Side-chain swaps in a nanobody against 8-oxo-dGTP diphosphatase

Target, 8-oxo-dGTP diphosphatase: MSTPEFVLALREKIGHAPLWLSGVTGVVVRDADASDPEILLVRRADNGAWTPVTGIIDPGEHPADAMVREVAEETGIEATPVRLARVGVTRPGVYPNGDQVQFIDLTFRLAWRSGEPHPADGENTDARWCPVSELPALDDDMQARVDAALADDERTAFFTGGELVR

Starting nanobody: QVQLVESGGGLVQAGGSLRLSCAASGSTFSIDIMGWYRQAPGKQREVVATSTRNGITNYADSVKGRFTISRDNDKNTVDLQMNNLKPEDTADYYCRAKLIFNEYSSLSYWGQGTQVTVSS

In silico complex, binder last:
């Protein structure tokens, strides 16, 4: 979740100009064959929202490797990528400091391998397994990423003409 | 642009107490997380305690029940009350302030550190 050094270096050169960045969202699933599988959620410190693990892909880093790294750093969980579930673009954003951003988001489904979730590095206030039947409220965009990762259809979802398709 | 100034470190006997203070300046935005980290010689920096704007706190297992973090949002200060200190608490203690922008991005600012030494 921390802003990478390469972004900080770019800001020194370009100021607040819009940046296109590449982000990952990871939906880690435990007990996938059970009647009520669980997913890994973290609680954001700024607004208290529950969300899957997310992060920025570093230069030269493969997206699935970035996703595994972010899951481990944020929660202490070891997980294996299963599939790329969704590709989309976030709404343009302006941070409180004036920095303008927009992300290409790659949403992955991952399978839990080991570890118990905890707020591993102080970036989140909580990390836990949540049964799919008892998920806390997620914002609509985050819910859409989770839905894509949990869908029975294993094909990658993507947008064409403003519609999500497979 | 956010600057953090720590104070309150020093030498203390085992079983004693210290209070660390950190003041953040230069921020025109609310700081989402403030916290204390420590680094003993030859070890990686580790989280000690954190506090959100809304008062949600987390503590490392090694300090639970002995350390208390408190925060004043109006003054942008965070304090760490350290009681029943042990020699293994000896470390450089660093204040951290974190601004969360979205699900992908945050900025952290670090203080210069204050040394805590706990003697037997």
């Amino acid at each position: 979740m921390s802003t990478p050094e390469f972004v900080l270096a770019l800001r020194e050169k370009i100021g607040h100009a819009p940046l296109w960045l590449s982000g990952v969202t990871g939906v880690v699933v435990r007990d996938a064959d059970a009647s009520d599988p669980e997913i890994l959620l973290v609680r954001r410190a700024d607004n208290g929202a529950w969300t899957p693990v997310t992060g920025i892909i570093d230069p030269g880093e493969h997206p699935a490797d970035a996703m595994v790294r972010e899951v481990a750093e944020e929660t202490g969980i070891e997980a294996t990528p299963v599939r790329l579930a969704r590709v989309g673009v976030t709404r343009p954003g302006v941070y409180p400091n004036g920095d303008q951003v927009q992300f290409i988001d790659l949403t992955f489904r991952l399978a839990w391998r080991s570890g118990e979730p905890h707020p591993a590095d102080g970036e989140n206030t909580d990390a836990r397994w949540c049964p799919v039947s008892e998920l806390p409220a997620l914002d609509d965009d985050m819910q859409a990423r989770v839905d894509a990762a949990l869908a029975d259809d294993e094909r990658t979802a993507f947008f064409t003409g403003g519609e999500l398709v497979r | 642009q956010v600057q953090l100034v720590e104070s309150g470190g020093g030498l203390v006997q085992a079983g004693g107490s210290l209070r660390l203070s950190c003041a953040a300046s230069g921020s025109t935005f609310s700081i989402d997380i403030m916290g204390w980290y420590r680094q003993a010689p030859g070890k990686q920096r580790e989280v000690v305690a954190t506090s959100t704007r809304n008062g949600i706190t987390n503590y490392a297992d090694s300090v639970k029940g002995r350390f208390t973090i408190s925060r004043d949002n109006d003054k942008n200060t965070v304090d760490l009350q350290m009681n029943n200190l042990k020699p293994e608490d000896t470390a450089d203690y660093y204040c951290r302030a974190k601004l969360i922008f979205n699900e992908y991005s945050s900025l952290s600012y670090w203080g210069q550190g204050t040394q805590v030494t706990v003697s037997s």

The site spans target strands carrying T54, Y95, F103 and D105, a helix carrying M142 and R145, and loops around A45, P96 and E123. The nanobody meets it with all three of its binding loops, CDR1, CDR2 and CDR3. Residues are numbered sequentially along each chain, not by an antibody scheme. All structures and binding outcomes here are computed, and none is measured. Each candidate is built on the running best, initially the starting nanobody, and compared with it.

1. T52I+E103A is expected to be a weaker binder and is dropped. In the running best, CDR2 residue T52 rests against target A45, while CDR3 residue E103 lies against target T54 and M142 and forms a salt bridge with R145. Alanine cannot supply that charge pairing, and isoleucine replaces a hydroxyl with extra bulk. The candidate has no reliable pose, and either swap could be responsible.

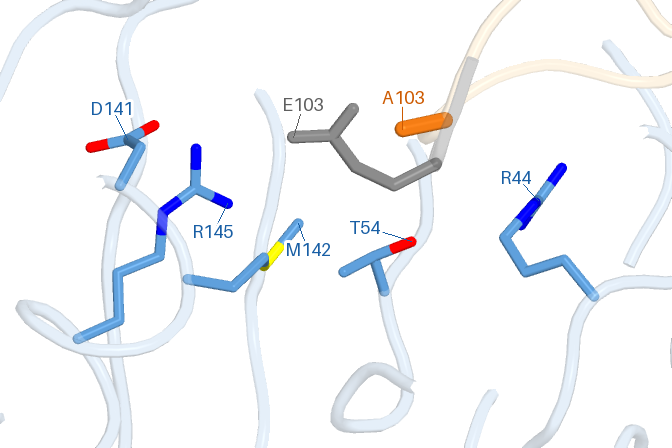
E103A near target T54, M142 and R145, with the old side chain gray, the new one orange and target residues blue, as in all close-ups. In every panel, a dashed line is a polar contact in that particular model; the text follows the consensus of the predictions, so the two can differ.

2. With F29Y+Y104R, predicted binding weakens, and neither swap is kept. F29 in CDR1 touches target P96 and N97. Y104 in CDR3 nestles among target G23, T54, G55, I56, T90 and F103 and hydrogen-bonds to D105 and R145. Arginine would replace its ring with a flexible cation near target R145, a plausible mismatch, but there is no dependable pose and the effect of F29Y is not isolated.

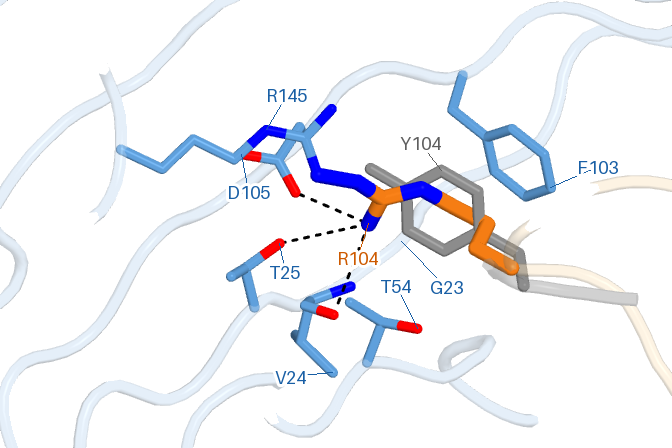
Y104R with target T54, F103, D105 and R145.

3. T52S+Y104G is also expected to bind more weakly and is set aside. Serine removes a methyl group beside target A45. Glycine removes the entire side chain at binder position 104, which probably empties the tyrosine's pocket and loosens the loop. The model cannot place this candidate with confidence.

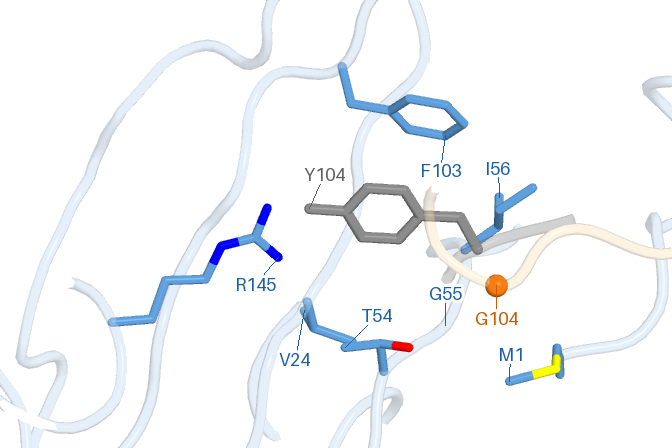
Y104G, overlaid on the earlier design's pose, with target T54, G55, I56 and F103.

4. Y104L+S106T gives a weaker predicted binder, leaving the running best unchanged. Leucine is hydrophobic but lacks the flat ring and the hydroxyl with which tyrosine can reach target D105 and R145. Threonine adds a branch to CDR3 residue S106, which hydrogen-bonds to target M1 and T3. No trustworthy pose emerges to separate the two effects.

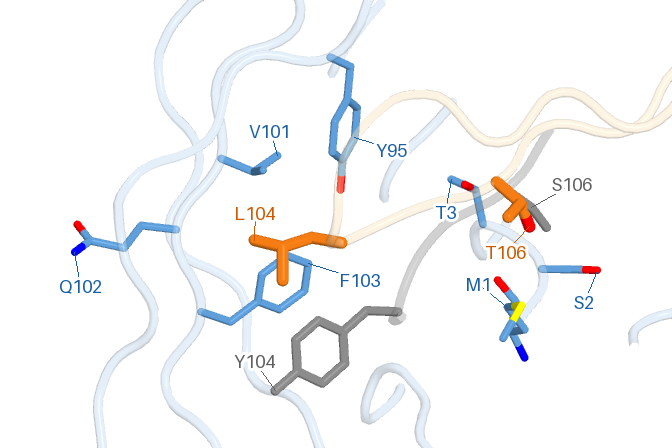
Y104L+S106T, overlaid on the earlier design's pose, with target M1, T3, Y95 and F103.

5. For F29W+N102M the expectation is weaker binding, so the pair is discarded. Tryptophan enlarges the ring that faces target P96 and N97. Methionine replaces CDR3 residue N102, which both touches and hydrogen-bonds to target Y95, and is a poor substitute for that polar partner. With the pose uncertain, either change may contribute.

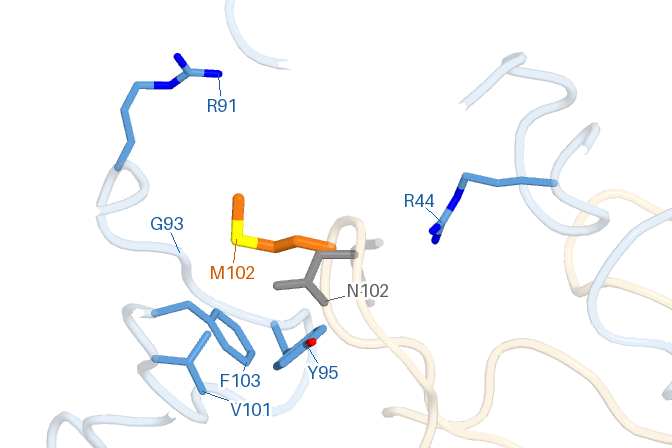
N102M with target R44, Y95 and F103.

6. E103L alone is expected to make a weaker binder and is not retained. Leucine could in principle lie against target M142, but it cannot pair with R145, and the candidate has no reliable pose. This suggests that the binder's carboxylate is valuable here, even with the like charge of target D141 nearby.

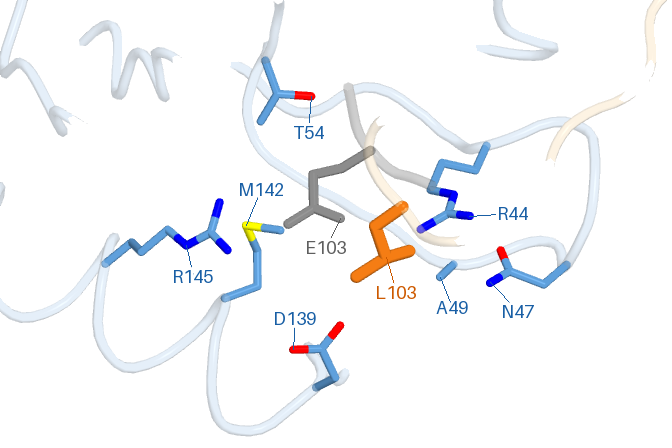
E103L, overlaid on the earlier design's pose, with target T54, M142 and R145.

7. I33H+K98F lowers predicted binding and is dropped. I33 in CDR1 contacts target A45, and K98 in CDR3 lies along target E123 and forms a salt bridge with it. The swaps put rings at both positions and remove the lysine's charge. Crowding is possible, but without a settled pose the cause remains open.

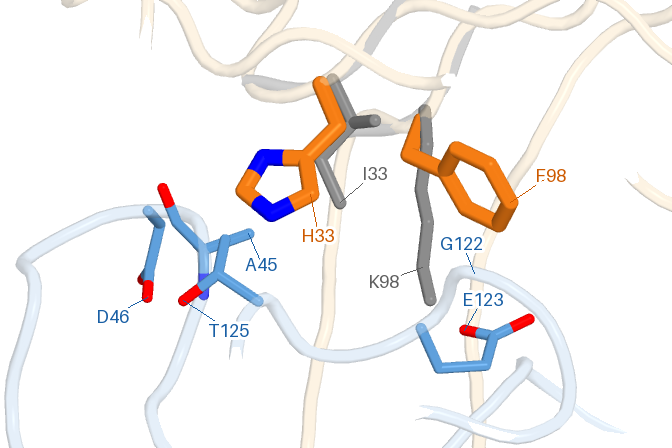
I33H+K98F, overlaid on the earlier design's pose, with target A45, D46 and E123.

8. S106T on its own yields a weaker expected binder, and the starting nanobody remains the running best. The serine bonds to target M1 and T3, largely through its backbone. Threonine keeps the hydroxyl, yet no dependable pose is found. Its added methyl may crowd the target's N-terminus or disturb the local backbone shape.

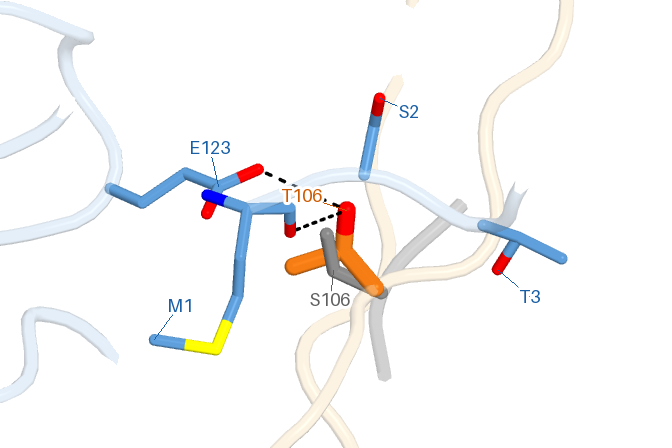
S106T with target M1, S2, T3 and E123.

9. N102D is expected to be a stronger binder and becomes the running best. Aspartate touches and hydrogen-bonds to target Y95 just as asparagine does, while binder R53 loses its hydrogen bond to the backbone of target D46. A carboxylate may accept a stronger bond from the tyrosine hydroxyl, but the contacts themselves do not explain the gain.

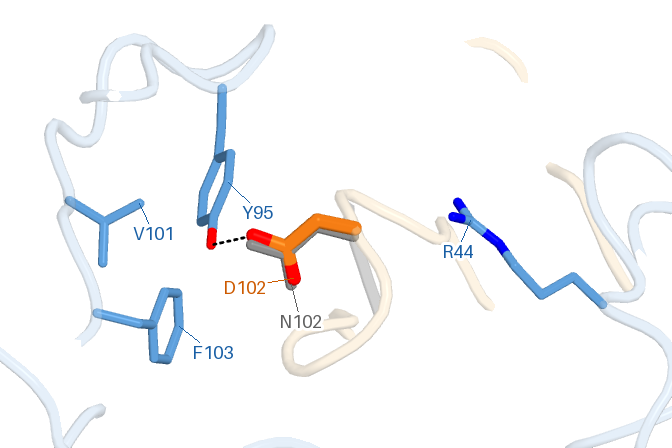
N102D with target R44, Y95 and F103.

10. I100K+D102M is expected to be a much weaker binder, so the N102D design stands. I100 in CDR3 rests on target A45 and D46, and lysine trades its compact hydrophobic surface for a long charged chain. Methionine gives up the aspartate's hydrogen bond to target Y95. The pose is unreliable, as it is for the earlier methionine at binder position 102, though neither candidate tests that swap alone.

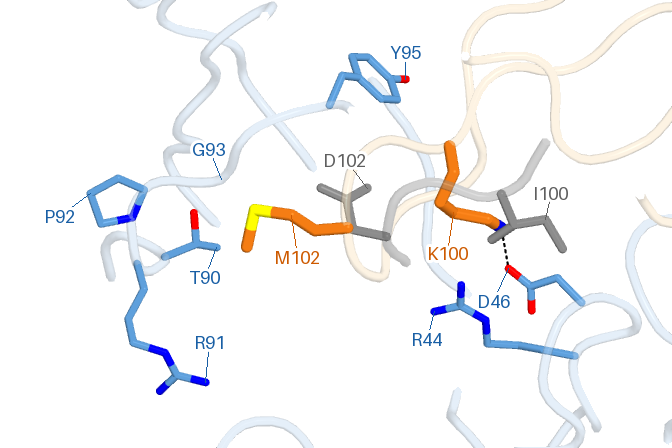
I100K+D102M with target R44, D46 and Y95.

11. E103L, now on the N102D background, makes a far weaker predicted binder and is again discarded. The glutamate's salt bridge to target R145 is no longer possible, and the model finds no convincing placement. The neighboring binder aspartate apparently cannot stand in for it.

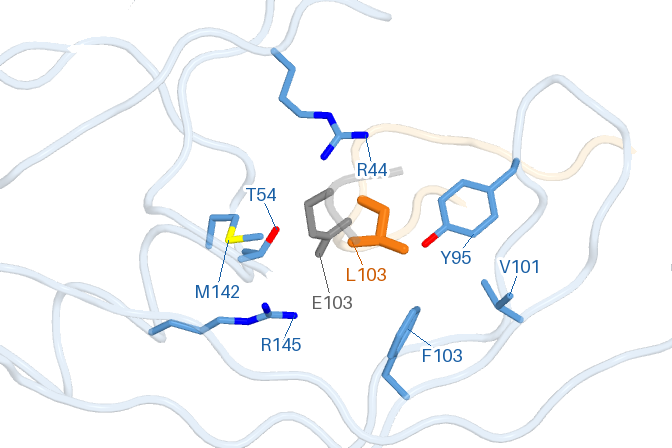
E103L with target T54, M142 and R145.

12. F29V+I33V is expected to bind more strongly, and both CDR1 swaps join the running best. V29 gives up the contacts with target P96 and N97 and makes no consistent new ones, while V33 only grazes target A45. Elsewhere, binder R96 gains a hydrogen bond to target S2, and binder F101 reaches target N97. A slimmer CDR1 may let CDR3 settle better, but neither swap can be credited separately.

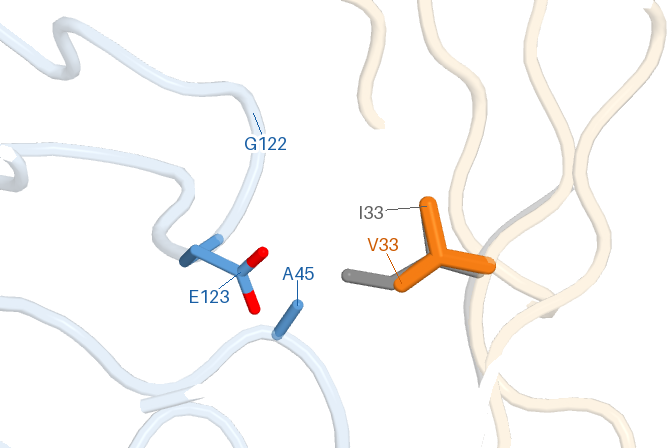
I33V with target A45, G122 and E123.

13. S105M leaves predicted binding about the same and is not carried forward. This CDR3 serine touches and hydrogen-bonds to target Y95. Methionine loses the bond but spreads across target T3, I56 and Y95, while binder framework residue Y37 loses its hydrogen bond to the backbone of target D121. The added packing seems to roughly offset the lost polar contacts.

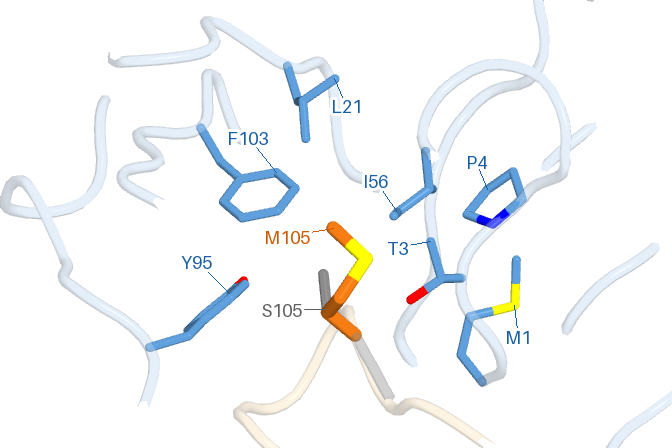
S105M with target T3, I56 and Y95.

14. The pair I56T+F101R is expected to be a weaker binder and is not kept. At binder position 56, in CDR2, threonine preserves the contact with target T125. In CDR3, F101 covers target Y95, P96 and N97, whereas arginine keeps only Y95 and adds a salt bridge to target D99. Binder S105 also loses hold of target Y95, although binder S106 gains a hydrogen bond to target E123 and binder L107 reaches target T3. The new contacts may not repay the lost packing around Y95, but I56T could also contribute.

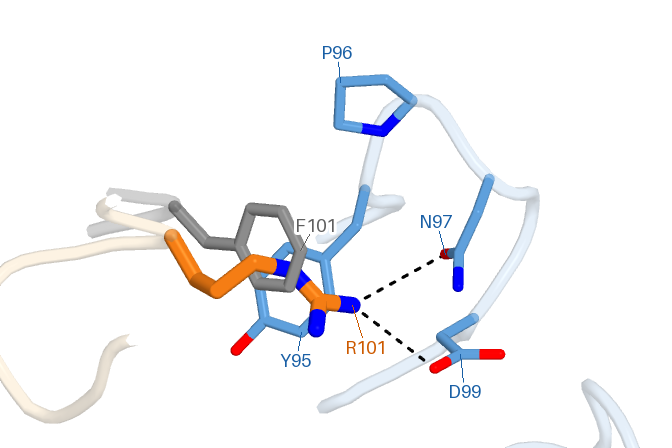
F101R with target Y95, P96, N97 and D99.

15. N58T+K98I is expected to be a much stronger binder and becomes the running best. In CDR2, T58 rests against target T125, where asparagine bonds to the backbone. I98 keeps the lysine's packing against target E123 but gives up its salt bridge and hydrogen bond. Binder I100 now also touches E123, binder S106 hydrogen-bonds to it, and binder R96 bonds to the backbone of target D121. Since R96 still pairs with E123, the lysine's charge may be redundant and a compact side chain may fit better, though the gain belongs to both swaps together.

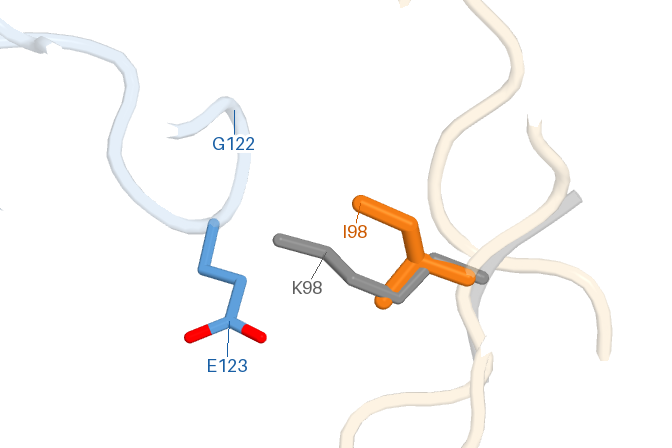
K98I with target G122 and E123.

The best design overall carries F29V+I33V+N58T+K98I+N102D. It has a confidently modelled interface and is expected to be a far stronger binder than the starting nanobody.

Final nanobody: QVQLVESGGGLVQAGGSLRLSCAASGSTVSIDVMGWYRQAPGKQREVVATSTRNGITTYADSVKGRFTISRDNDKNTVDLQMNNLKPEDTADYYCRAILIFDEYSSLSYWGQGTQVTVSS

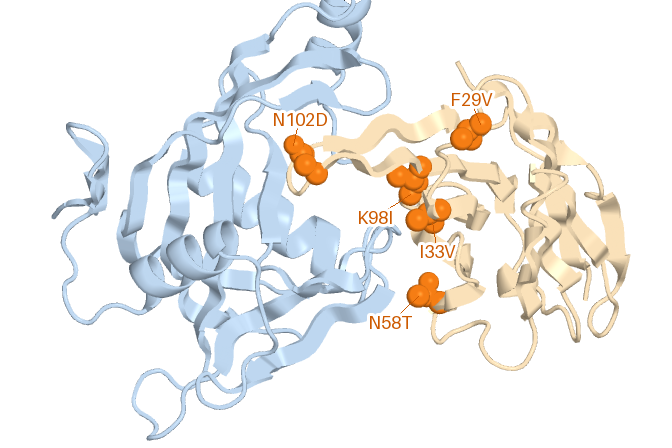
The whole final complex, with the target pale blue, the binder pale orange and side chains that differ from the start as orange spheres.

For this target, the predictions favor an interface carried by CDR3. Binder E103 supplies a negative charge for target R145, and binder Y104 supplies a ring and hydroxyl for the pocket around target T54, F103 and D105. Around target Y95, they favor an aromatic ring at binder position 101 and aspartate at 102, with serine or methionine tolerated at 105. At target E123, the favored arrangement is binder R96 for charge pairing, isoleucines at 98 and 100 for packing, and unbranched serine at 106. Valines at binder positions 29 and 33 and threonine at 58 complete the design, though each is tested only in a pair.

The predictions argue most directly against leucine at binder position 103 and threonine at 106. Paired swaps also caution against replacing Y104, placing methionine at 102, putting positive charges at 100 or 101, and introducing larger rings at 29 or new ones at 33 and 98.